Antibody Fv variants against a bacterial CGGC domain-containing protein

The target is a bacterial CGGC domain-containing protein with the sequence: MAKIAVLYCKKVKDHSCIACAKCYKGMAEKNGEYGRHDEIELVAMTDCGDCPGLVVPRVKVVSETAKNLDREIDTLHLGTCVKLAMETAKCPIDFDHLKPILENKFGIEVVLGTHAY

The starting Fv, numbered sequentially along each chain, is: VH: EVQLVQSGAEVKKPGSSVKVSCKASGYTFTDFFMHWVRQAPGQGLEWIGEILPGNGNTNYNQKFKDRATLTVDKSTSTAYMELSSLRSEDTAVYYCARDLGVLPDGKYDIIWGQGTLVTVSS VL: DIQMTQSPSSVSASVGDRVTITCKASQGKYKGPAWYQQKPGKSPKLLIYAGNYFASGVPSRFSDSGSGTDFTLTISSLQPEDFATYFCQQDYSSPWTFGGGTKVEIK

Structure prediction before any mutation:
């Protein structure tokens, strides 16, 4: 059982991926990066806080909340929407720096991507 | 230009309380944990606790839990640390620090206030 | 609580010397601590976070290495502005804990 959190792109969710249906489908089907897990427990979903990004403080709040609920996360997924924003828009998130920062600070695995395209 | 500006030095008698302020600017105050750390003369750094201004949630070092109180005023973007039942060993420089986060230029940093000297003497 | 054991407590060195400071965490799975520089009367300044992130303006002569529980800060060629006290810190677990500091002094 993987206890996961998802951090999604605020701009994409507000305009393109309202309701997060592709993420829920991806979890149910274990498609894309969700396929790395045998079973999934979704603990939290949060957004990047818009540019330049509030990823570190958002994950801290998620981590603290999850611990208080006895649901401590082991994996953070940055959504496929974040990946696309980094590739095709001016998202300032630097994943190569951010991944080790988050992993060290929170003791979690950080994965870029969620559902399949 | 993320800045933390602390209140001025204080001289206190044993048994009294002190309340140190830390005014934040250049970022959204409610989004980042604020930490309090002290440094006694010639000594290392000691964590007192943290508060998330957006919801008021606190975590305290057990050493200070019975004497320290962390609060915020969201309308003025100001964090406060109050320490009661002061003793001479509480003489230290008290710092506020914003937890690790991105700056406008895309770099990550932990931002510290300038420090507030609290002297406890009879 | 995670203890951060830092050594040496002081180093007497000359400009151009290589300085090595060590920090050991009592437990944990670390990629690296935070390293700070502090000059007299000033607040700490972050140098390196988590073994791979250098704060803005940190010279390339600063590096760190290590994993698990054992970590090292190295200044490859000491400059006059590097005479200061250095601290390691873990922020993985509450409470935050700091090494005892290493004062780097002019020989």
């Amino acid at each position: 059982m993987a206890k996961i959190a998802v951090l999604y792109c605020k701009k994409v969710k507000d305009h393109s991926c309202i309701a997060c249906a592709k993420c829920y489908k991806g979890m149910a089907e274990k498609n894309g990066e969700y396929g790395r897990h045998d079973e999934i427990e979704l603990v939290a979903m949060t957004d990047c806080g818009d540019c330049p990004g509030l990823v570190v403080p958002r994950v801290k709040v998620v981590s603290e909340t999850a611990k208080n609920l006895d649901r401590e996360i082991d994996t953070l997924h940055l959504g496929t929407c974040v990946k696309l924003a980094m590739e095709t828009a001016k998202c300032p998130i630097d994943f190569d720096h951010l991944k080790p920062i988050l992993e060290n600070k929170f003791g979690i695995e950080v994965v870029l991507g969620t559902h399949a395209y | 230009e993320v800045q933390l500006v602390q209140s001025g030095a204080e001289v206190k008698k044993p048994g009294s309380s002190v309340k140190v302020s830390c005014k934040a600017s250049g970022y959204t105050f409610t989004d980042f944990f604020m930490h309090w750390v002290r440094q006694a003369p010639g000594q290392g750094l000691e964590w007192i606790g943290e508060i998330l201004p957006g919801n008021g949630n606190t975590n305290y070092n057990q050493k200070f839990k019975d004497r320290a109180t962390l609060t915020v005023d969201k309308s003025t973007s100001t964090a406060y640390m109050e320490l009661s039942s002061l003793r001479s060993e509480d003489t230290a420089v008290y710092y506020c620090a914003r937890d690790l986060g991105v700056l406008p230029d895309g770099k990550y940093d932990i931002i510290w206030g300038q420090g507030t000297l609290v002297t406890v003497s009879s | 609580d995670i203890q951060m054991t830092q050594s040496p407590s002081s180093v007497s060195a000359s400009v151009g010397d290589r300085v090595t400071i060590t920090c050991k965490a009592s437990q944990g799975k670390y990629k690296g601590p935070a390293w700070y520089q502090q000059k007299p009367g000033k607040s700490p300044k972050l140098l390196i976070y988590a073994g791979n992130y250098f704060a803005s303006g940190v010279p390339s002569r600063f590096s760190d290495s290590g994993s698990g529980t054992d970590f090292t800060l190295t200044i490859s060629s000491l400059q006059p502005e590097d005479f200061a006290t250095y601290f390691c810190q873990q922020d993985y677990s509450s409470p935050w804990t700091f090494g005892g500091g290493t004062k780097v002094e002019i020989k």

All structures and effects described here are computed rather than measured, with each effect reflecting how a predictive model rates the interface.

In the VL Y92E variant, predicted recognition of the target is far poorer than in the starting design, which remains the running best. VL Tyr92, in CDR-L3, rests against target Gly107, and with glutamate in its place the Fv cannot be positioned reliably. A broad ring can cover the backbone exposed at a glycine, and a short, strongly hydrated carboxylate is probably a poor substitute.

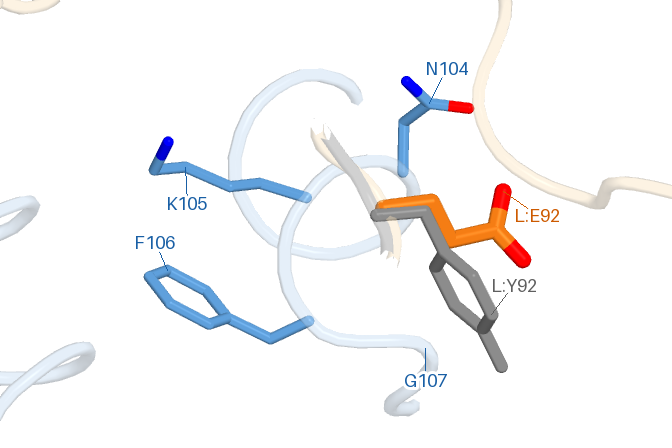
VL Y92E overlaid on the earlier pose near target Asn104 to Gly107, with the old side chain in gray, the new one in orange and target residues in blue. Throughout, dashed lines are the polar contacts of just the one model drawn; a bond that most other predictions lack is treated as absent in the text.

When VH E50P is introduced, the modelled complex is much weaker. VH Glu50, in CDR-H2, forms a salt bridge with target Lys60, although it also lies near the like charge of target Glu64. The variant has no dependable binding geometry. Proline removes the charge and constrains the backbone, and either change could account for the loss.

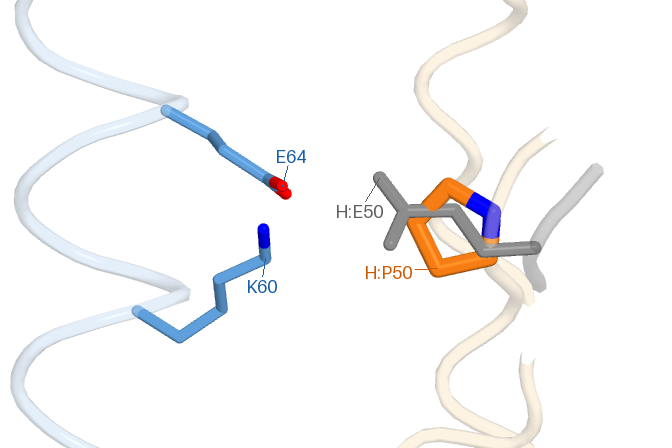
VH E50P with target Lys60 and Glu64.

VH Y108F is evaluated for its effect on binding, and the computed call is neutral. VH Tyr108, in CDR-H3, lies against target Val56, Leu98 and Ile101, and phenylalanine keeps the contacts with Leu98 and Ile101. The hydroxyl appears to add little on this nonpolar patch. The running best is unchanged.

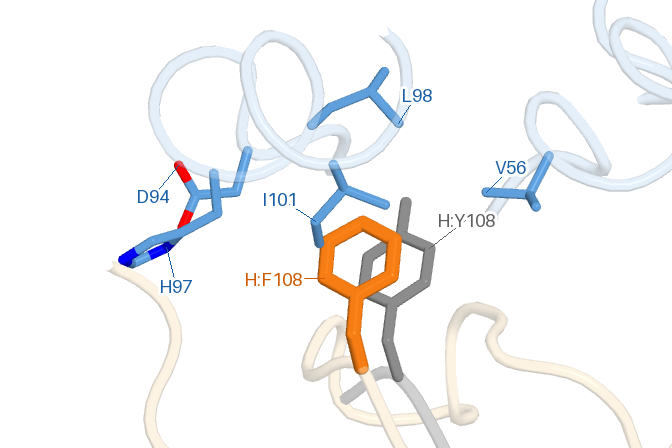
VH Y108F with target Val56, His97, Leu98 and Ile101.

Adding VL K31Y + VL S93D to the binder is expected to make binding far weaker. VL Lys31, in CDR-L1, hydrogen bonds through its backbone to target Asn104, whereas VL Ser93, in CDR-L3, has no steady contact. The variant's placement is uncertain, and the old contacts do not explain the result, since a backbone bond need not depend on the side chain. Neither mutation can be singled out.

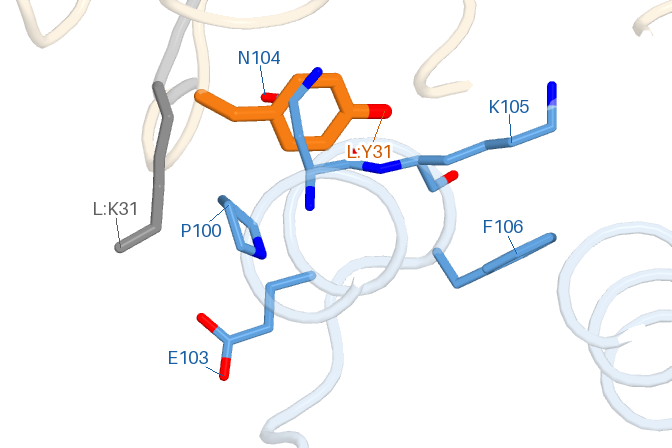
VL K31Y overlaid on the earlier pose, with target Pro100, Glu103 and Asn104.

VH D99A + VH Y108L, when compared with the running best, produces much looser predicted binding. VH Asp99, in CDR-H3, forms salt bridges with target Lys60 and Lys105, while VH Tyr108 covers the nonpolar patch. No trustworthy complex emerges for the variant. Alanine cannot pair with either lysine, which is a plausible cause, but the leucine may also contribute.

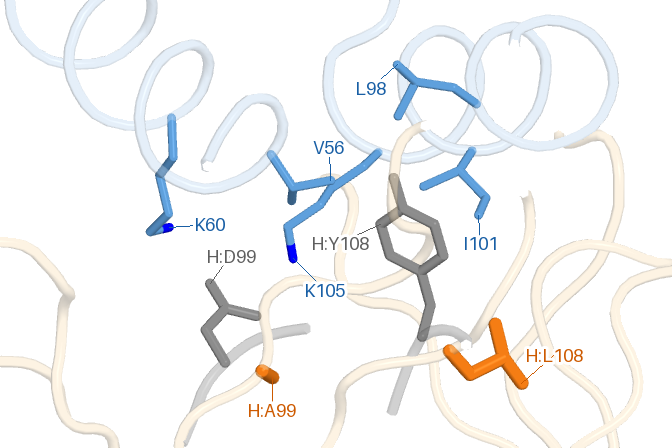
VH D99A + VH Y108L overlaid on the earlier pose, with target Val56, Lys60, Leu98, Ile101 and Lys105.

The VH V102I variant shows essentially unchanged binding in the prediction and is not retained. Valine and isoleucine at this CDR-H3 position both touch target Pro52. Both are nonpolar and beta-branched, and the extra carbon seems to fit without finding a new partner.

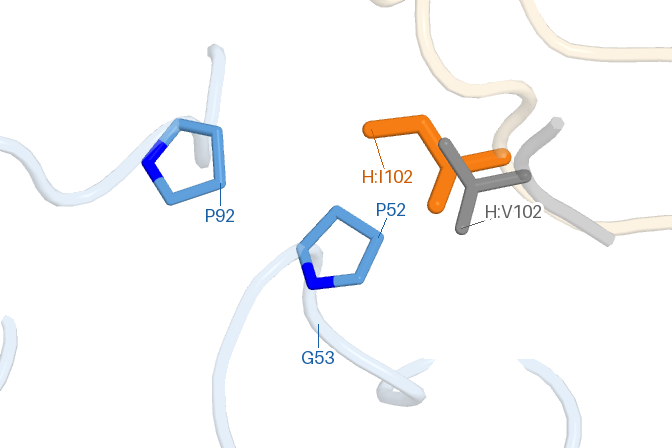
VH V102I with target Pro52, Gly53 and Pro92.

In the VH D99N + VL Y92I variant, computed recognition is far poorer than in the running best. The new contacts cannot be assigned with confidence. Asparagine preserves the shape of VH Asp99 but lacks the charge that pairs with target Lys60 and Lys105, and isoleucine replaces the flat ring lying on target Gly107. The penalty could come from either change or from both.

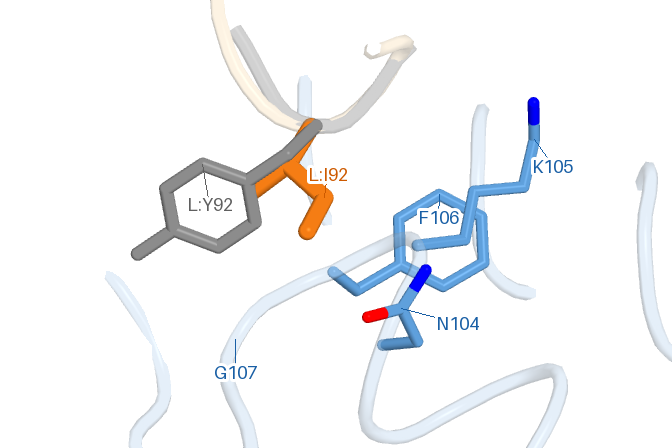
VL Y92I overlaid on the earlier pose, with target Asn104, Lys105, Phe106 and Gly107.

When VH N59Y + VH D99Y is introduced, the complex is predicted to be much weaker. VH Asn59, in CDR-H2, only grazes target Glu64, while VH Asp99 engages the target lysines. With bulky, neutral rings at both sites, the model finds no convincing arrangement. Each loss of VH Asp99 so far accompanies a large drop, which suggests that its charge matters, although a second mutation is present every time.

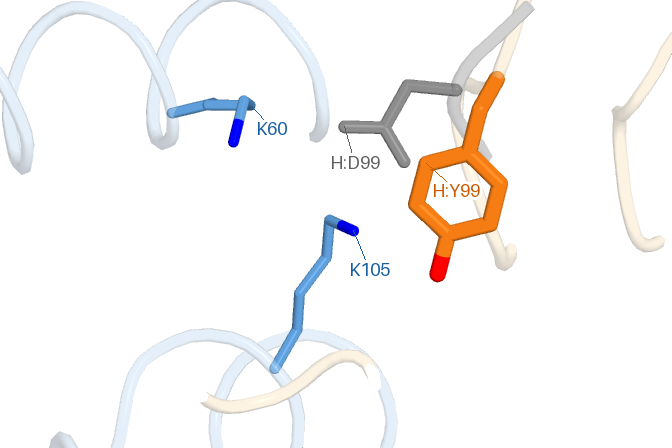
VH D99Y overlaid on the earlier pose, with target Lys60 and Lys105.

VL Y30F is evaluated for its effect on binding, and the predicted call is favorable. This CDR-L1 residue makes only marginal contact with target Asn104, with or without its hydroxyl. The visible gain is elsewhere, as framework residue VL Tyr49 now sits against target Asn104 and hydrogen bonds to it. The effect may therefore be indirect, perhaps through a small shift in how VL settles on the target helix. This variant becomes the running best.

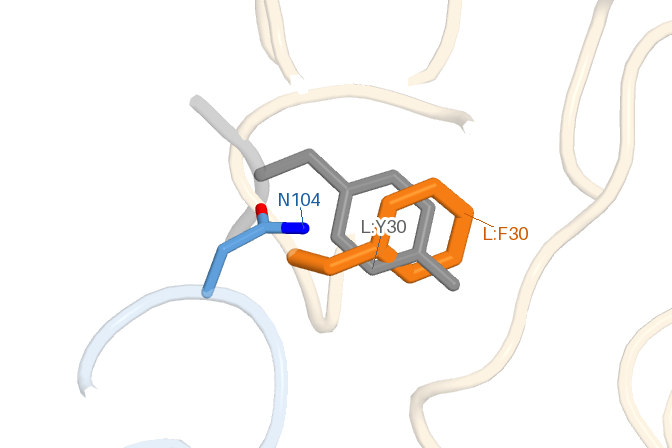
VL Y30F with target Asn104.

Adding VH Y108V + VL Y92R to the binder is expected to make binding tighter. Where VL Tyr92 rested on target Gly107, arginine extends along target Lys105, Phe106 and Gly107 and hydrogen bonds to the backbone of target Asn104. These residues lie at the C-terminal end of a helix, where free carbonyls generally suit a positively charged donor. VH Val108 withdraws from the nonpolar patch and only brushes target Ile101.

Elsewhere, VH Phe33, Leu52 and Leu100 gain contacts with target Glu64, Val61 and Lys105, respectively. VH Asp99 loses its salt bridge to target Lys60, and VL Asn52 leaves target Pro100. The arginine offers an appealing explanation, but its effect cannot be separated from that of the valine. Both mutations join VL Y30F in the running best.

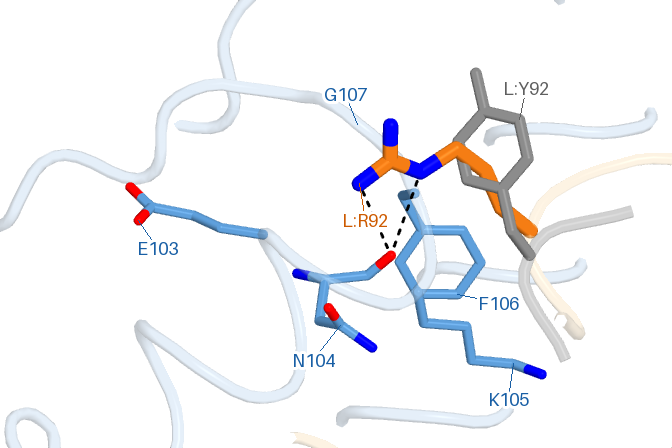
VL Y92R with target Glu103 to Gly107.

VL G32N + VL Y53D, when compared with the running best, produces looser modelled binding. VL residue 32 keeps its backbone hydrogen bond to target Asn104. VL Tyr53, in CDR-L2, bonds to the backbone of target His97 and lies across His97, Pro100 and Ile101. Aspartate still bonds to target His97 and touches Ile101, but no longer reaches Pro100. VL Lys31 also loses target Pro100, VH Val102 loses target Leu98, and the bond from VL Tyr49 to target Asn104 disappears, although VH Leu100 gains target Val56. Reduced coverage of this helix may underlie the effect of the pair.

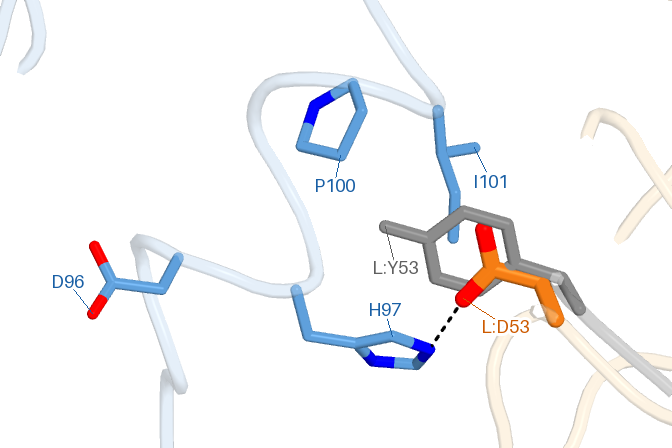
VL Y53D with target Asp96, His97, Pro100 and Ile101.

The VL F30T + VL A50V variant shows far poorer predicted binding. The mutated residues' own contacts do not explain this: VL residue 30 still skims target Asn104, and VL residue 50, in CDR-L2, still sits against it. However, VL Lys31 loses its contact with target Pro100 and its salt bridge to target Glu103, and VL Tyr49 loses its bond to target Asn104. Removing the ring, enlarging the alanine, or both may disturb the way these loops fit around the helix.

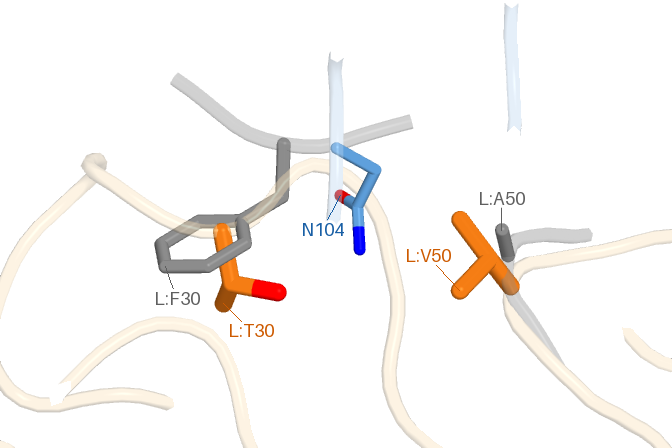
VL F30T + VL A50V with target Asn104.

In the VH E50Q + VL R92E variant, modelled recognition is poorer than in the running best. VH Gln50 trades the salt bridge with target Lys60 for hydrogen bonds to Lys60 and Glu64. VL Glu92 lacks the arginine's bond to the target Asn104 backbone and makes only glancing contacts. VH Asp99 regains its salt bridge to target Lys60, but VH Asn59 loses a hydrogen bond to target Glu64, and VL Lys31 leaves target Pro100. Together with VL Y92E, this suggests that an acid is ill suited to the helix end, though the glutamine's share is unknown.

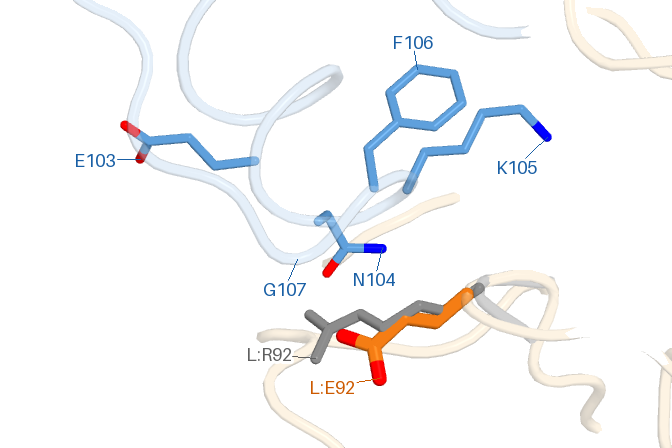
VL R92E with target Glu103, Asn104, Lys105, Phe106 and Gly107.

When VH L100A is introduced, the predicted strength of the complex is about the same. VH Leu100, in CDR-H3, leans on target Lys105, whereas alanine only lightly touches target Val56, Pro57 and Lys105. The bond from VL Tyr49 to target Asn104 is also lost, so neither it nor the leucine contact appears essential. That bond alone is thus unlikely to explain the earlier outcomes. The running best keeps its leucine.

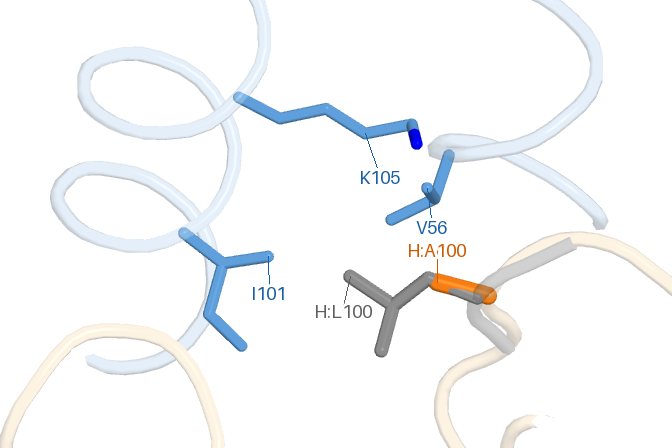
VH L100A with target Val56, Ile101 and Lys105.

VH F32W + VH L100F is evaluated for its effect on binding, and the computed call is neutral. In CDR-H1, VH Trp32 covers target Leu54 and Pro57 as phenylalanine does. VH Phe100 replaces the leucine's contact on target Lys105 with faint ones to Val56 and Lys105, and VL Tyr49 again loses its bond to target Asn104. The added bulk seems to be accommodated without benefit, and the pair is not carried forward.

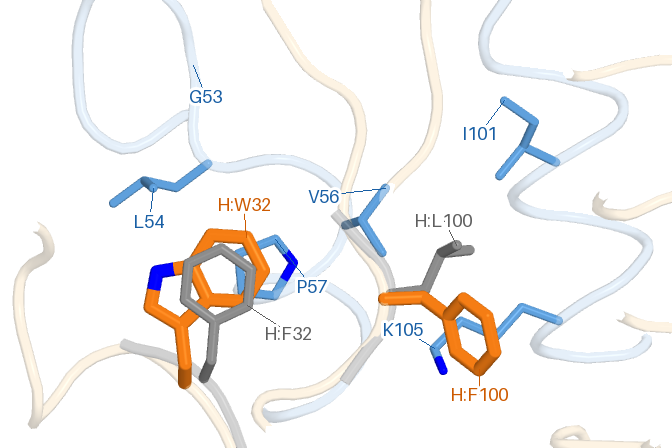
VH F32W + VH L100F with target Leu54, Val56, Pro57 and Lys105.

The best design overall is VH Y108V + VL Y30F + VL Y92R. Its predicted binding is far better than that of the start, and its interface is modelled with moderate confidence.

Its sequence is: VH: EVQLVQSGAEVKKPGSSVKVSCKASGYTFTDFFMHWVRQAPGQGLEWIGEILPGNGNTNYNQKFKDRATLTVDKSTSTAYMELSSLRSEDTAVYYCARDLGVLPDGKVDIIWGQGTLVTVSS VL: DIQMTQSPSSVSASVGDRVTITCKASQGKFKGPAWYQQKPGKSPKLLIYAGNYFASGVPSRFSDSGSGTDFTLTISSLQPEDFATYFCQQDRSSPWTFGGGTKVEIK

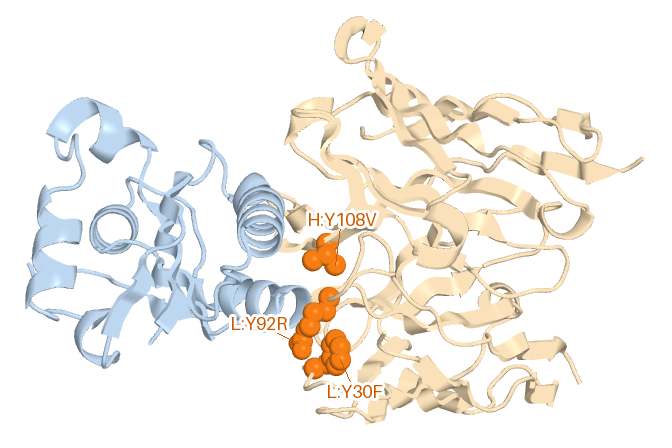
The final complex, with the target in pale blue, the binder in pale orange and the side chains that differ from the start as orange spheres.

The predictions favor a binder that offers acidic side chains to the target's lysines, with VH Glu50 facing Lys60 and VH Asp99 and VL Asp91 facing Lys105. Aromatic rings cover the neighboring helical surfaces: VH Phe32 on target Leu54 and Pro57, VH Phe33 on target Lys60, Val61 and Glu64, and VL Tyr53 on target His97, Pro100 and Ile101. The roles of VL Asp91 and VH Phe33 rest on modelled contacts alone. Around target Asn104, the preferred arrangement has backbone bonds from VL Lys31 and Gly32, a small residue at VL 50, and phenylalanine over tyrosine at VL 30. Arginine at VL 92 is favored at the helix end when paired with valine at VH 108. VH 32, 100 and 102 tolerate the nonpolar replacements tried but gain nothing from them.

The predictions argue against glutamate at VL 92 and proline at VH 50. On the less direct evidence of paired mutations, they also disfavor neutralizing VH Asp99, replacing VL Lys31 with tyrosine, enlarging VL Ala50, and exchanging the rings at VL 30 and VL 53 for small polar side chains.